The target was a bacteriocin immunity protein from Lactobacillaceae.

Target sequence: MSIFKKNKKEELLKFKEEHPNLNDAEKNLILDTVKRINELKTSQDKEILAIIHSLRNLSIYGQLSKDGRILLKKLQRDQWLWGLLNSVVLHDGS

Starting nanobody sequence: QVQLVETGGGLVQPGGSLRLSCTASGFTVGVNTMTWYRQAPGKQRELVAVIYPGSSSGNYTDSVRGRFTISRDNTKNMVYLQMNSLKPEDTAVYYCNVVFLNSWGQGTQVTVSS

Here is the predicted structure of the unmutated complex.
Amino acid sequence: MSIFKKNKKEELLKFKEEHPNLNDAEKNLILDTVKRINELKTSQDKEILAIIHSLRNLSIYGQLSKDGRILLKKLQRDQWLWGLLNSVVLHDGS
Amino acid sequence: QVQLVETGGGLVQPGGSLRLSCTASGFTVGVNTMTWYRQAPGKQRELVAVIYPGSSSGNYTDSVRGRFTISRDNTKNMVYLQMNSLKPEDTAVYYCNVVFLNSWGQGTQVTVSS
């Protein structure tokens, strides 16, 4: 596995701790994501896709703060890099 | 305008069943993560179930796993919660939600009492 594959739940909580200027909607998205991972025994990968989609919707409704935009860009970059790594591995097998 | 309307609640005896429905408008159910929550009197709203895009099955809290089933019908833009083997502790107002929405509908009351 890549050294970049981390506990995504812990990464979200760390971001919330480091960014006290996140608004209430953004803080609640992070906490609700962590809660679903813990309580529903669901995939962290599915929840990361869900929070990315939710942050994009906050942006559409004008409710994404500067720090929320930083989180969204970080998560999108991590997903793009993960997708690139998976694409290279899969296509190298041809 | 995003709107979610919950229906199907009612009074039922312990061991009974109910099917809740959630009609969504202003967004597409099939490409969003959908949830059910519930809130009993004097308690905080609690998570019940989730269903993700592309999945035909959901994930559940321990208290309802094996008894409740979340599902959706993308052609009707609806979400369902089938509740079997109901217990008095399942008494609550049930809410459907989409994970990006920061507001709640009226919910539908489920009362399990003999």

All structures here were modeled, so read every effect on binding as a prediction rather than a measurement.

The first mutant changed N to G at position 59 in CDR2, where the asparagine rested against the target's L40 and T42. It was predicted to bind about as well as the starting design, which remained the current lead. Glycine only grazed L40, while the backbone of binder V31 gained a hydrogen bond to target H53. That gain may have offset the lost packing.

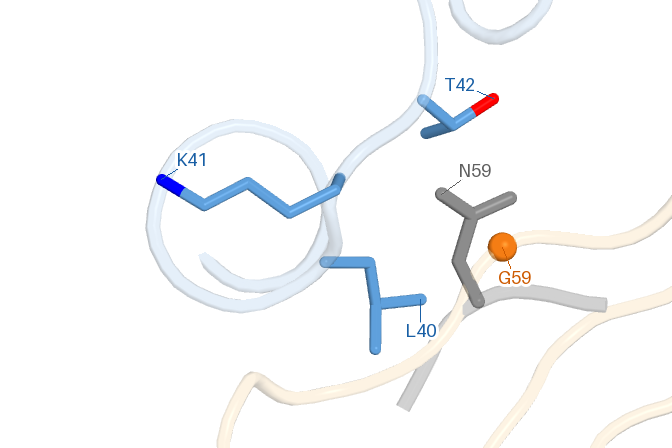
N to G at position 59, with the old side chain in gray, the new residue in orange and target L40, K41 and T42 in blue. These views use one predicted model apiece and draw its polar contacts as dashes; only those that persist from model to model count as bonds in the text.

T to Q at position 35 replaced a CDR1 threonine that just brushed target R36. Against the current lead, predicted binding was weaker. Glutamine hydrogen-bonded to R36, but binder Y52 lost its hydrogen bond to target T42, and binder V99 and F100 lost their packing on target R36 and S54, respectively. The longer side chain seemed to make its bond at its neighbors' expense.

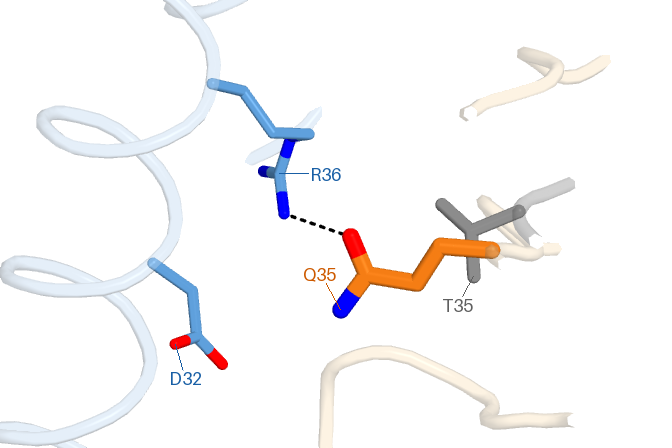
T to Q at position 35, shown with target D32 and R36.

T to D at position 35 put a negative charge in place of that same threonine beside target R36. The modeled effect was strongly unfavorable. Aspartate formed a salt bridge with R36, and binder L47 and V99 picked up target K35 and L29, respectively. However, V99 again left R36, and binder F100 came off target S54 and N57. Both substitutions suggested that engaging the arginine from here disturbed CDR3 packing.

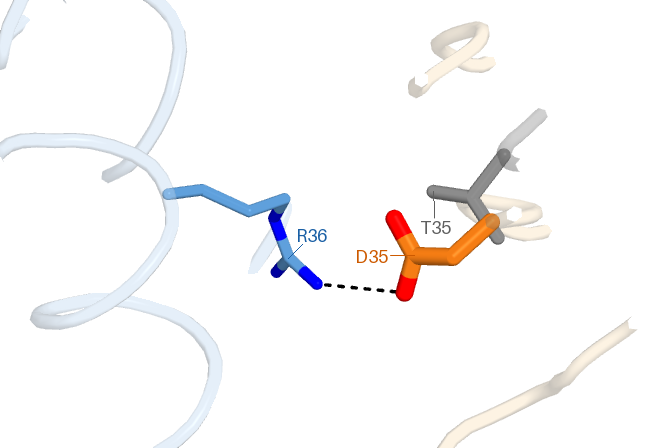
T to D at position 35, shown with target R36.

Also in CDR1, T to A at position 33 trimmed a residue in marginal contact with target A50. This mutant was predicted to bind better and became the current lead. Alanine made equally little contact, but the backbone of binder V31 gained a hydrogen bond to target H53. Any benefit was probably indirect, perhaps through how the loop settled.

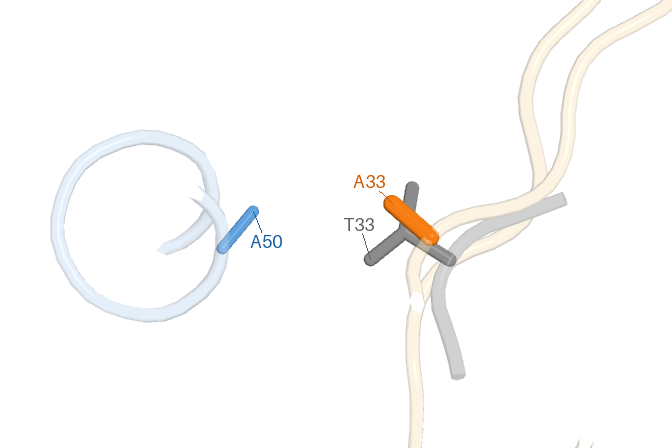
T to A at position 33, beside target A50.

N to T at position 102 altered a CDR3 residue that only skimmed target N28. Computed binding was weaker than for the current lead. Threonine skimmed N28 too, and nothing else was gained or lost, so the contacts did not explain the drop.

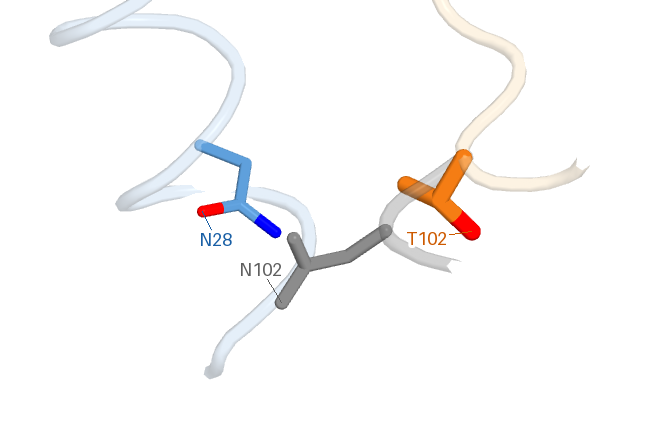
N to T at position 102, beside target N28.

Y to M at position 52 replaced a CDR2 tyrosine that hydrogen-bonded to target T42 and E47 and lay against both, as well as K46 and A50. The prediction was strongly unfavorable. Methionine kept only the packing on K46 and E47. Binder D62 also lost its salt bridge to target K41, although binder V99 gained contact with target L29. A flexible chain probably could not cover this patch as a broad, flat ring did.

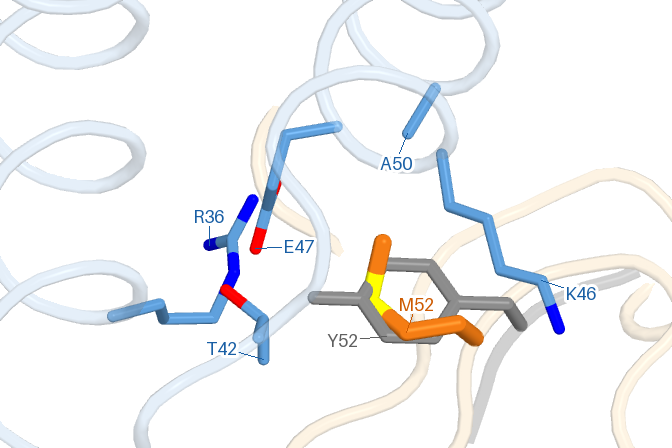
Y to M at position 52, with target R36, T42, K46, E47 and A50.

V to D at position 50 changed a CDR2 valine that sat against target R36 and L40. The mutant was predicted to bind far worse, and it could not be placed reliably on the target. A likely reason was the cost of burying a charge against leucine and the hydrocarbon stem of arginine, even with a positive group nearby.

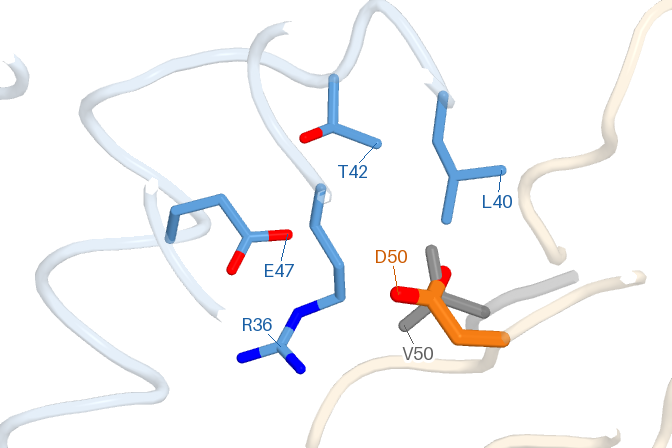
V to D at position 50, with target R36, L40, T42 and E47.

N to S at position 102 shortened the asparagine that lightly touched target N28. Predicted binding was roughly equivalent, and the current lead stayed. Serine made no consistent target contact, and binder F100 lost its packing on target Y61. Since serine was tolerated and threonine was not, branching may have mattered to the loop, though the contacts did not show this.

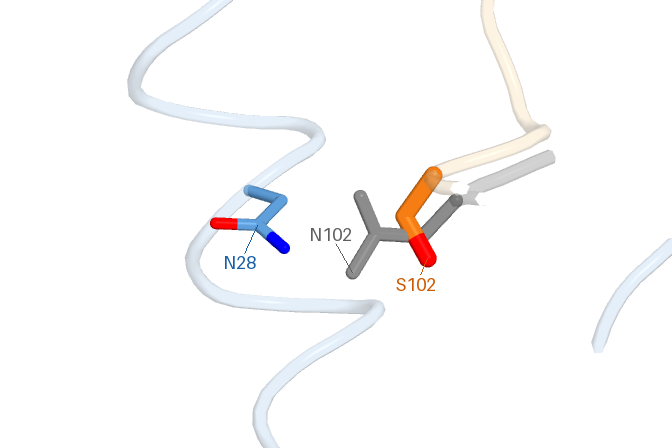
N to S at position 102, beside target N28.

N to L at position 59 replaced an asparagine that, in the current lead, hydrogen-bonded to the backbone of target L40 and packed against L40 and T42. The computed effect was strongly unfavorable. Leucine kept the packing but could not make the hydrogen bond, and binder V50 lost its hold on target R36. Glycine had been tolerated earlier, so the trouble may have been nonpolar bulk facing a polar backbone group, more than the missing bond alone.

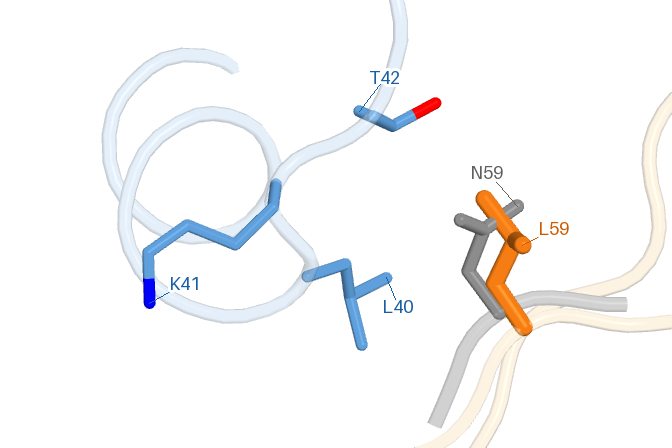
N to L at position 59, with target L40, K41 and T42.

The next mutant combined F to Y at position 27, V to P at position 31, V to K at position 50 and Y to G at position 52. Beforehand, F27 grazed target Y61, and V31 met target H53 through packing and a backbone hydrogen bond. V50 lay on target R36 and L40, and Y52 covered target T42, K46, E47 and A50. The combination was predicted to bind far worse, with no dependable binding pose. Losing the ring at 52 and adding charge at 50 were plausible causes, but no substitution could be singled out.

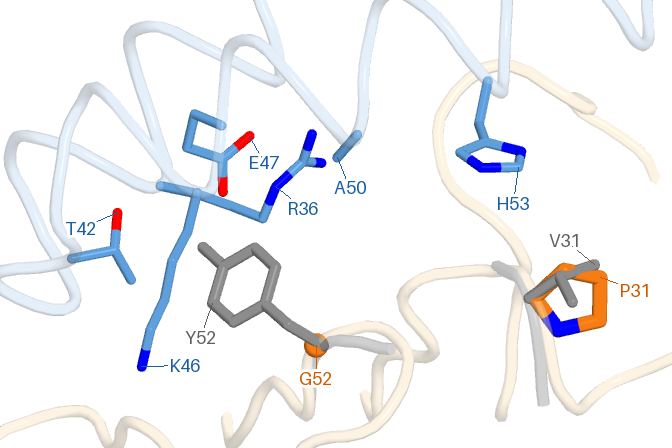
Y to G at position 52 and V to P at position 31, overlaid on the earlier design's pose, with target R36, T42, K46, E47, A50 and H53.

V to W at position 99 enlarged a CDR3 valine that leaned on target R36. Compared with the current lead, modeled binding was much weaker. Tryptophan kept R36 and reached target E47 and A50, and binder T61 gained contact with target L40, but binder V50 came away from R36. The large ring probably crowded an already close fit.

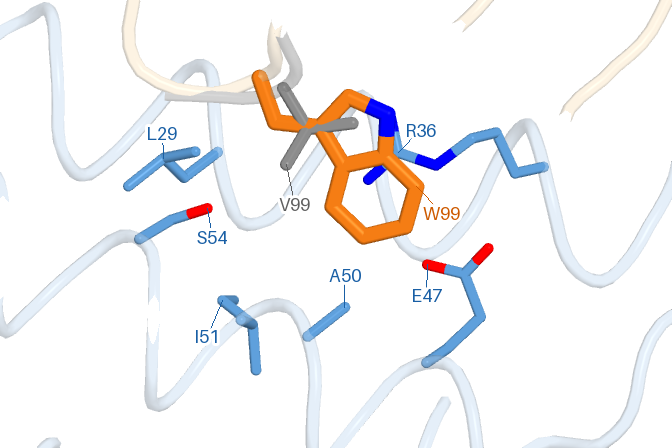
V to W at position 99, with target L29, R36, E47, A50, I51 and S54.

Another mutant carried Y to K at position 52, S to T at position 55, N to K at position 59 and V to F at position 99. Y52 had covered the target patch around T42 and E47, S55 had brushed target K46, N59 had held target L40 and T42, and V99 had rested on target R36. The set was predicted to be strongly unfavorable, and no trustworthy pose emerged. New lysines near the target's K41 and K46 might have been repelled, but this could not be separated from the lost ring or the extra bulk at 99.

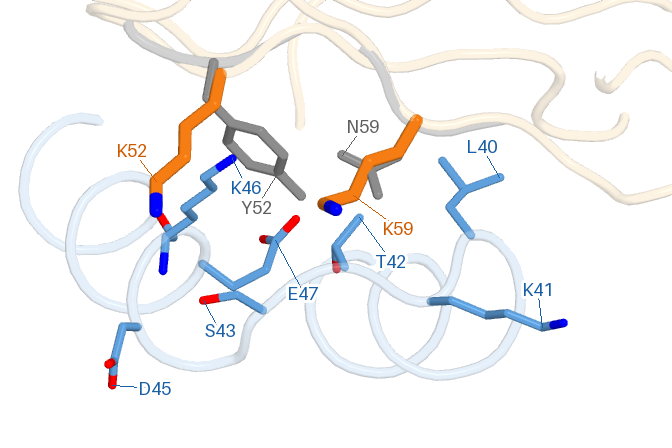
Y to K at position 52 and N to K at position 59, overlaid on the earlier design's pose, with target residues including L40, K41, T42, K46 and E47.

V to L at position 50 added one carbon to the side chain resting on target R36 and L40. This mutant was expected to bind far worse. Leucine touched the same residues, so the contacts offered no explanation. Taken with the aspartate result, it suggested that the site needed valine's compact shape as well as its nonpolar character.

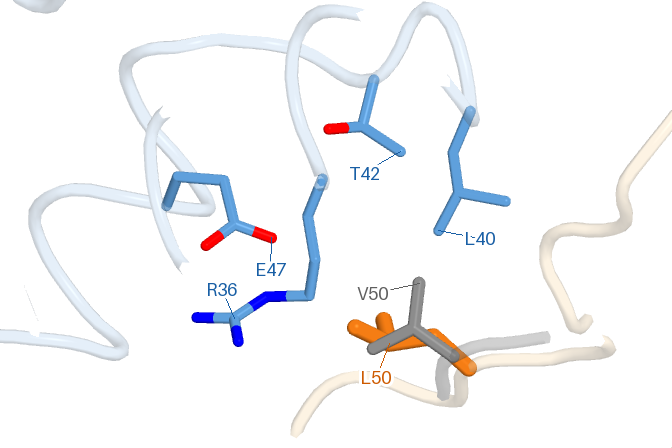
V to L at position 50, with target R36, L40, T42 and E47.

F to W at position 100 enlarged the CDR3 ring lying along target S54, N57 and Y61. Predicted binding was stronger, and this mutant, which also carried A33, became the current lead. Tryptophan kept the same partners, while binder N32 switched its hydrogen bond from target N57 to H53. The wider ring may have covered this helical face more fully.

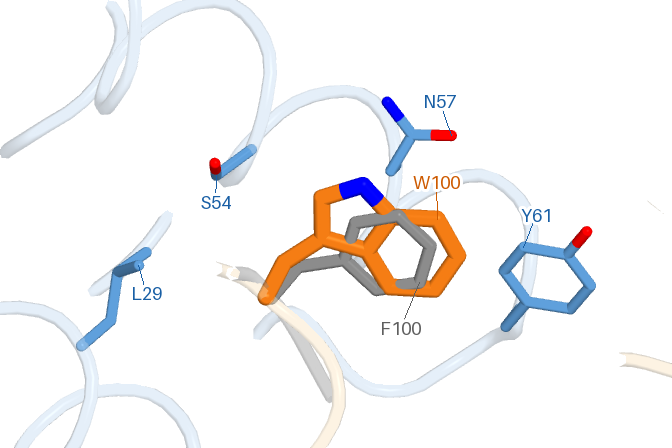
F to W at position 100, with target L29, S54, N57 and Y61.

Next came T to I at position 28, V to T at position 31, A back to T at position 33 and Y to F at position 52, all together. T28 had no stable target contact, V31 packed against target H53 and bonded to it through the backbone, and A33 grazed target A50. Y52 covered its usual patch, hydrogen-bonding to target T42 and E47. The modeled effect was favorable, making this the current lead.

I28 still had no stable contact, T31 kept the backbone bond without the packing, and T33 grazed target A50. F52 retained the packing on target T42, K46, E47 and A50 without the hydrogen bonds, suggesting that the ring mattered more than the hydroxyl. The contacts did not explain the gain, and no single substitution could take the credit.

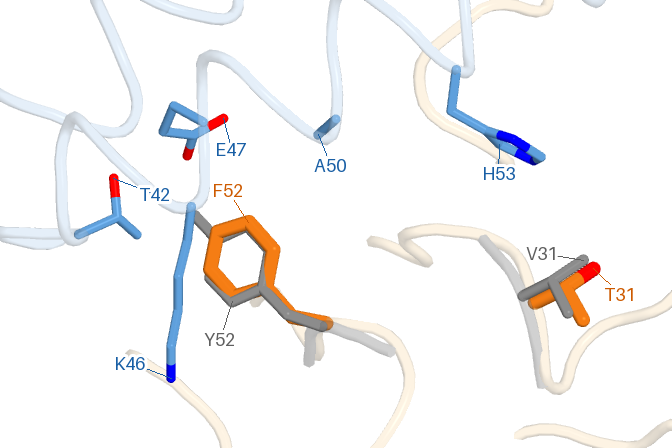
Y to F at position 52 and V to T at position 31, with target T42, K46, E47, A50 and H53.

V to D at position 99 put an acid where valine rested on target R36. The mutant was predicted to bind far worse than the current lead. Aspartate made a salt bridge with R36, hydrogen-bonded to target S54 and touched target L29, while binder L47 gained contact with target E39. Those interactions probably did not repay the cost of stripping water from the carboxylate and giving up valine's nonpolar fit.

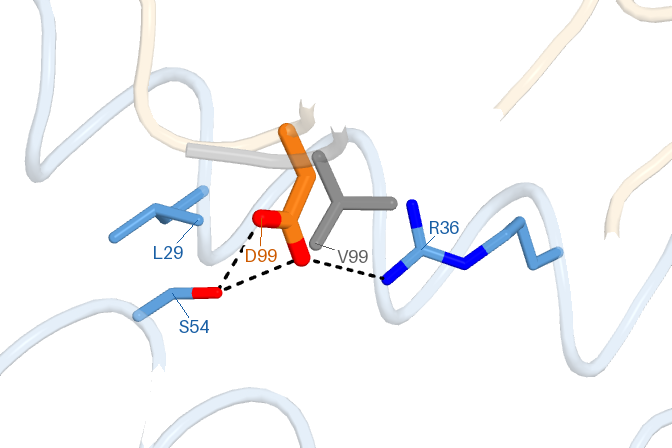
V to D at position 99, with target L29, R36 and S54.

The best design overall therefore carried T to I at position 28, V to T at position 31, Y to F at position 52 and F to W at position 100, with position 33 back at its original threonine. It was predicted to bind far better than the starting nanobody, and its interface was modeled with confidence.

Final sequence: QVQLVETGGGLVQPGGSLRLSCTASGFIVGTNTMTWYRQAPGKQRELVAVIFPGSSSGNYTDSVRGRFTISRDNTKNMVYLQMNSLKPEDTAVYYCNVVWLNSWGQGTQVTVSS

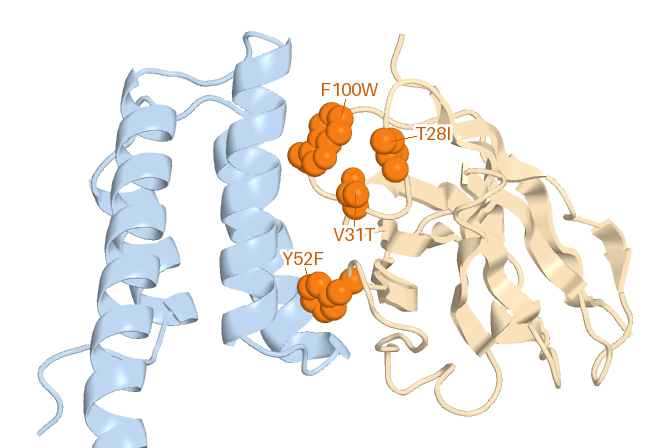
The whole final complex, with the target in pale blue, the binder in pale orange and the side chains that differ from the start as orange spheres.

For this target, the predictions favored nonpolar packing around its R36 and L40, supplied by binder L47, V50 and V99, with valine outperforming every replacement tried at 50 and 99. They also favored two aromatic residues: F or Y at 52 against target T42, K46, E47 and A50, and W at 100 along target S54, N57, L58 and Y61.

Neutral polar contacts completed the modeled interface. Binder N59 hydrogen-bonded to the backbone of target L40 and K41, and binder N32 and the T31 backbone bonded to target H53. Binder N102 bonded to target N28, while binder V2 and the G26 backbone met target Y61. Glycine at 59 and serine at 102 were tolerated in earlier designs but brought no gain.

The predictions argued against losing the ring at 52, adding bulk or charge at 50 or 99, and placing leucine at 59 or threonine at 102. They also argued against chasing target R36 with polar side chains: each new hydrogen bond or salt bridge to it from binder position 35 or 99 came with weaker predicted binding.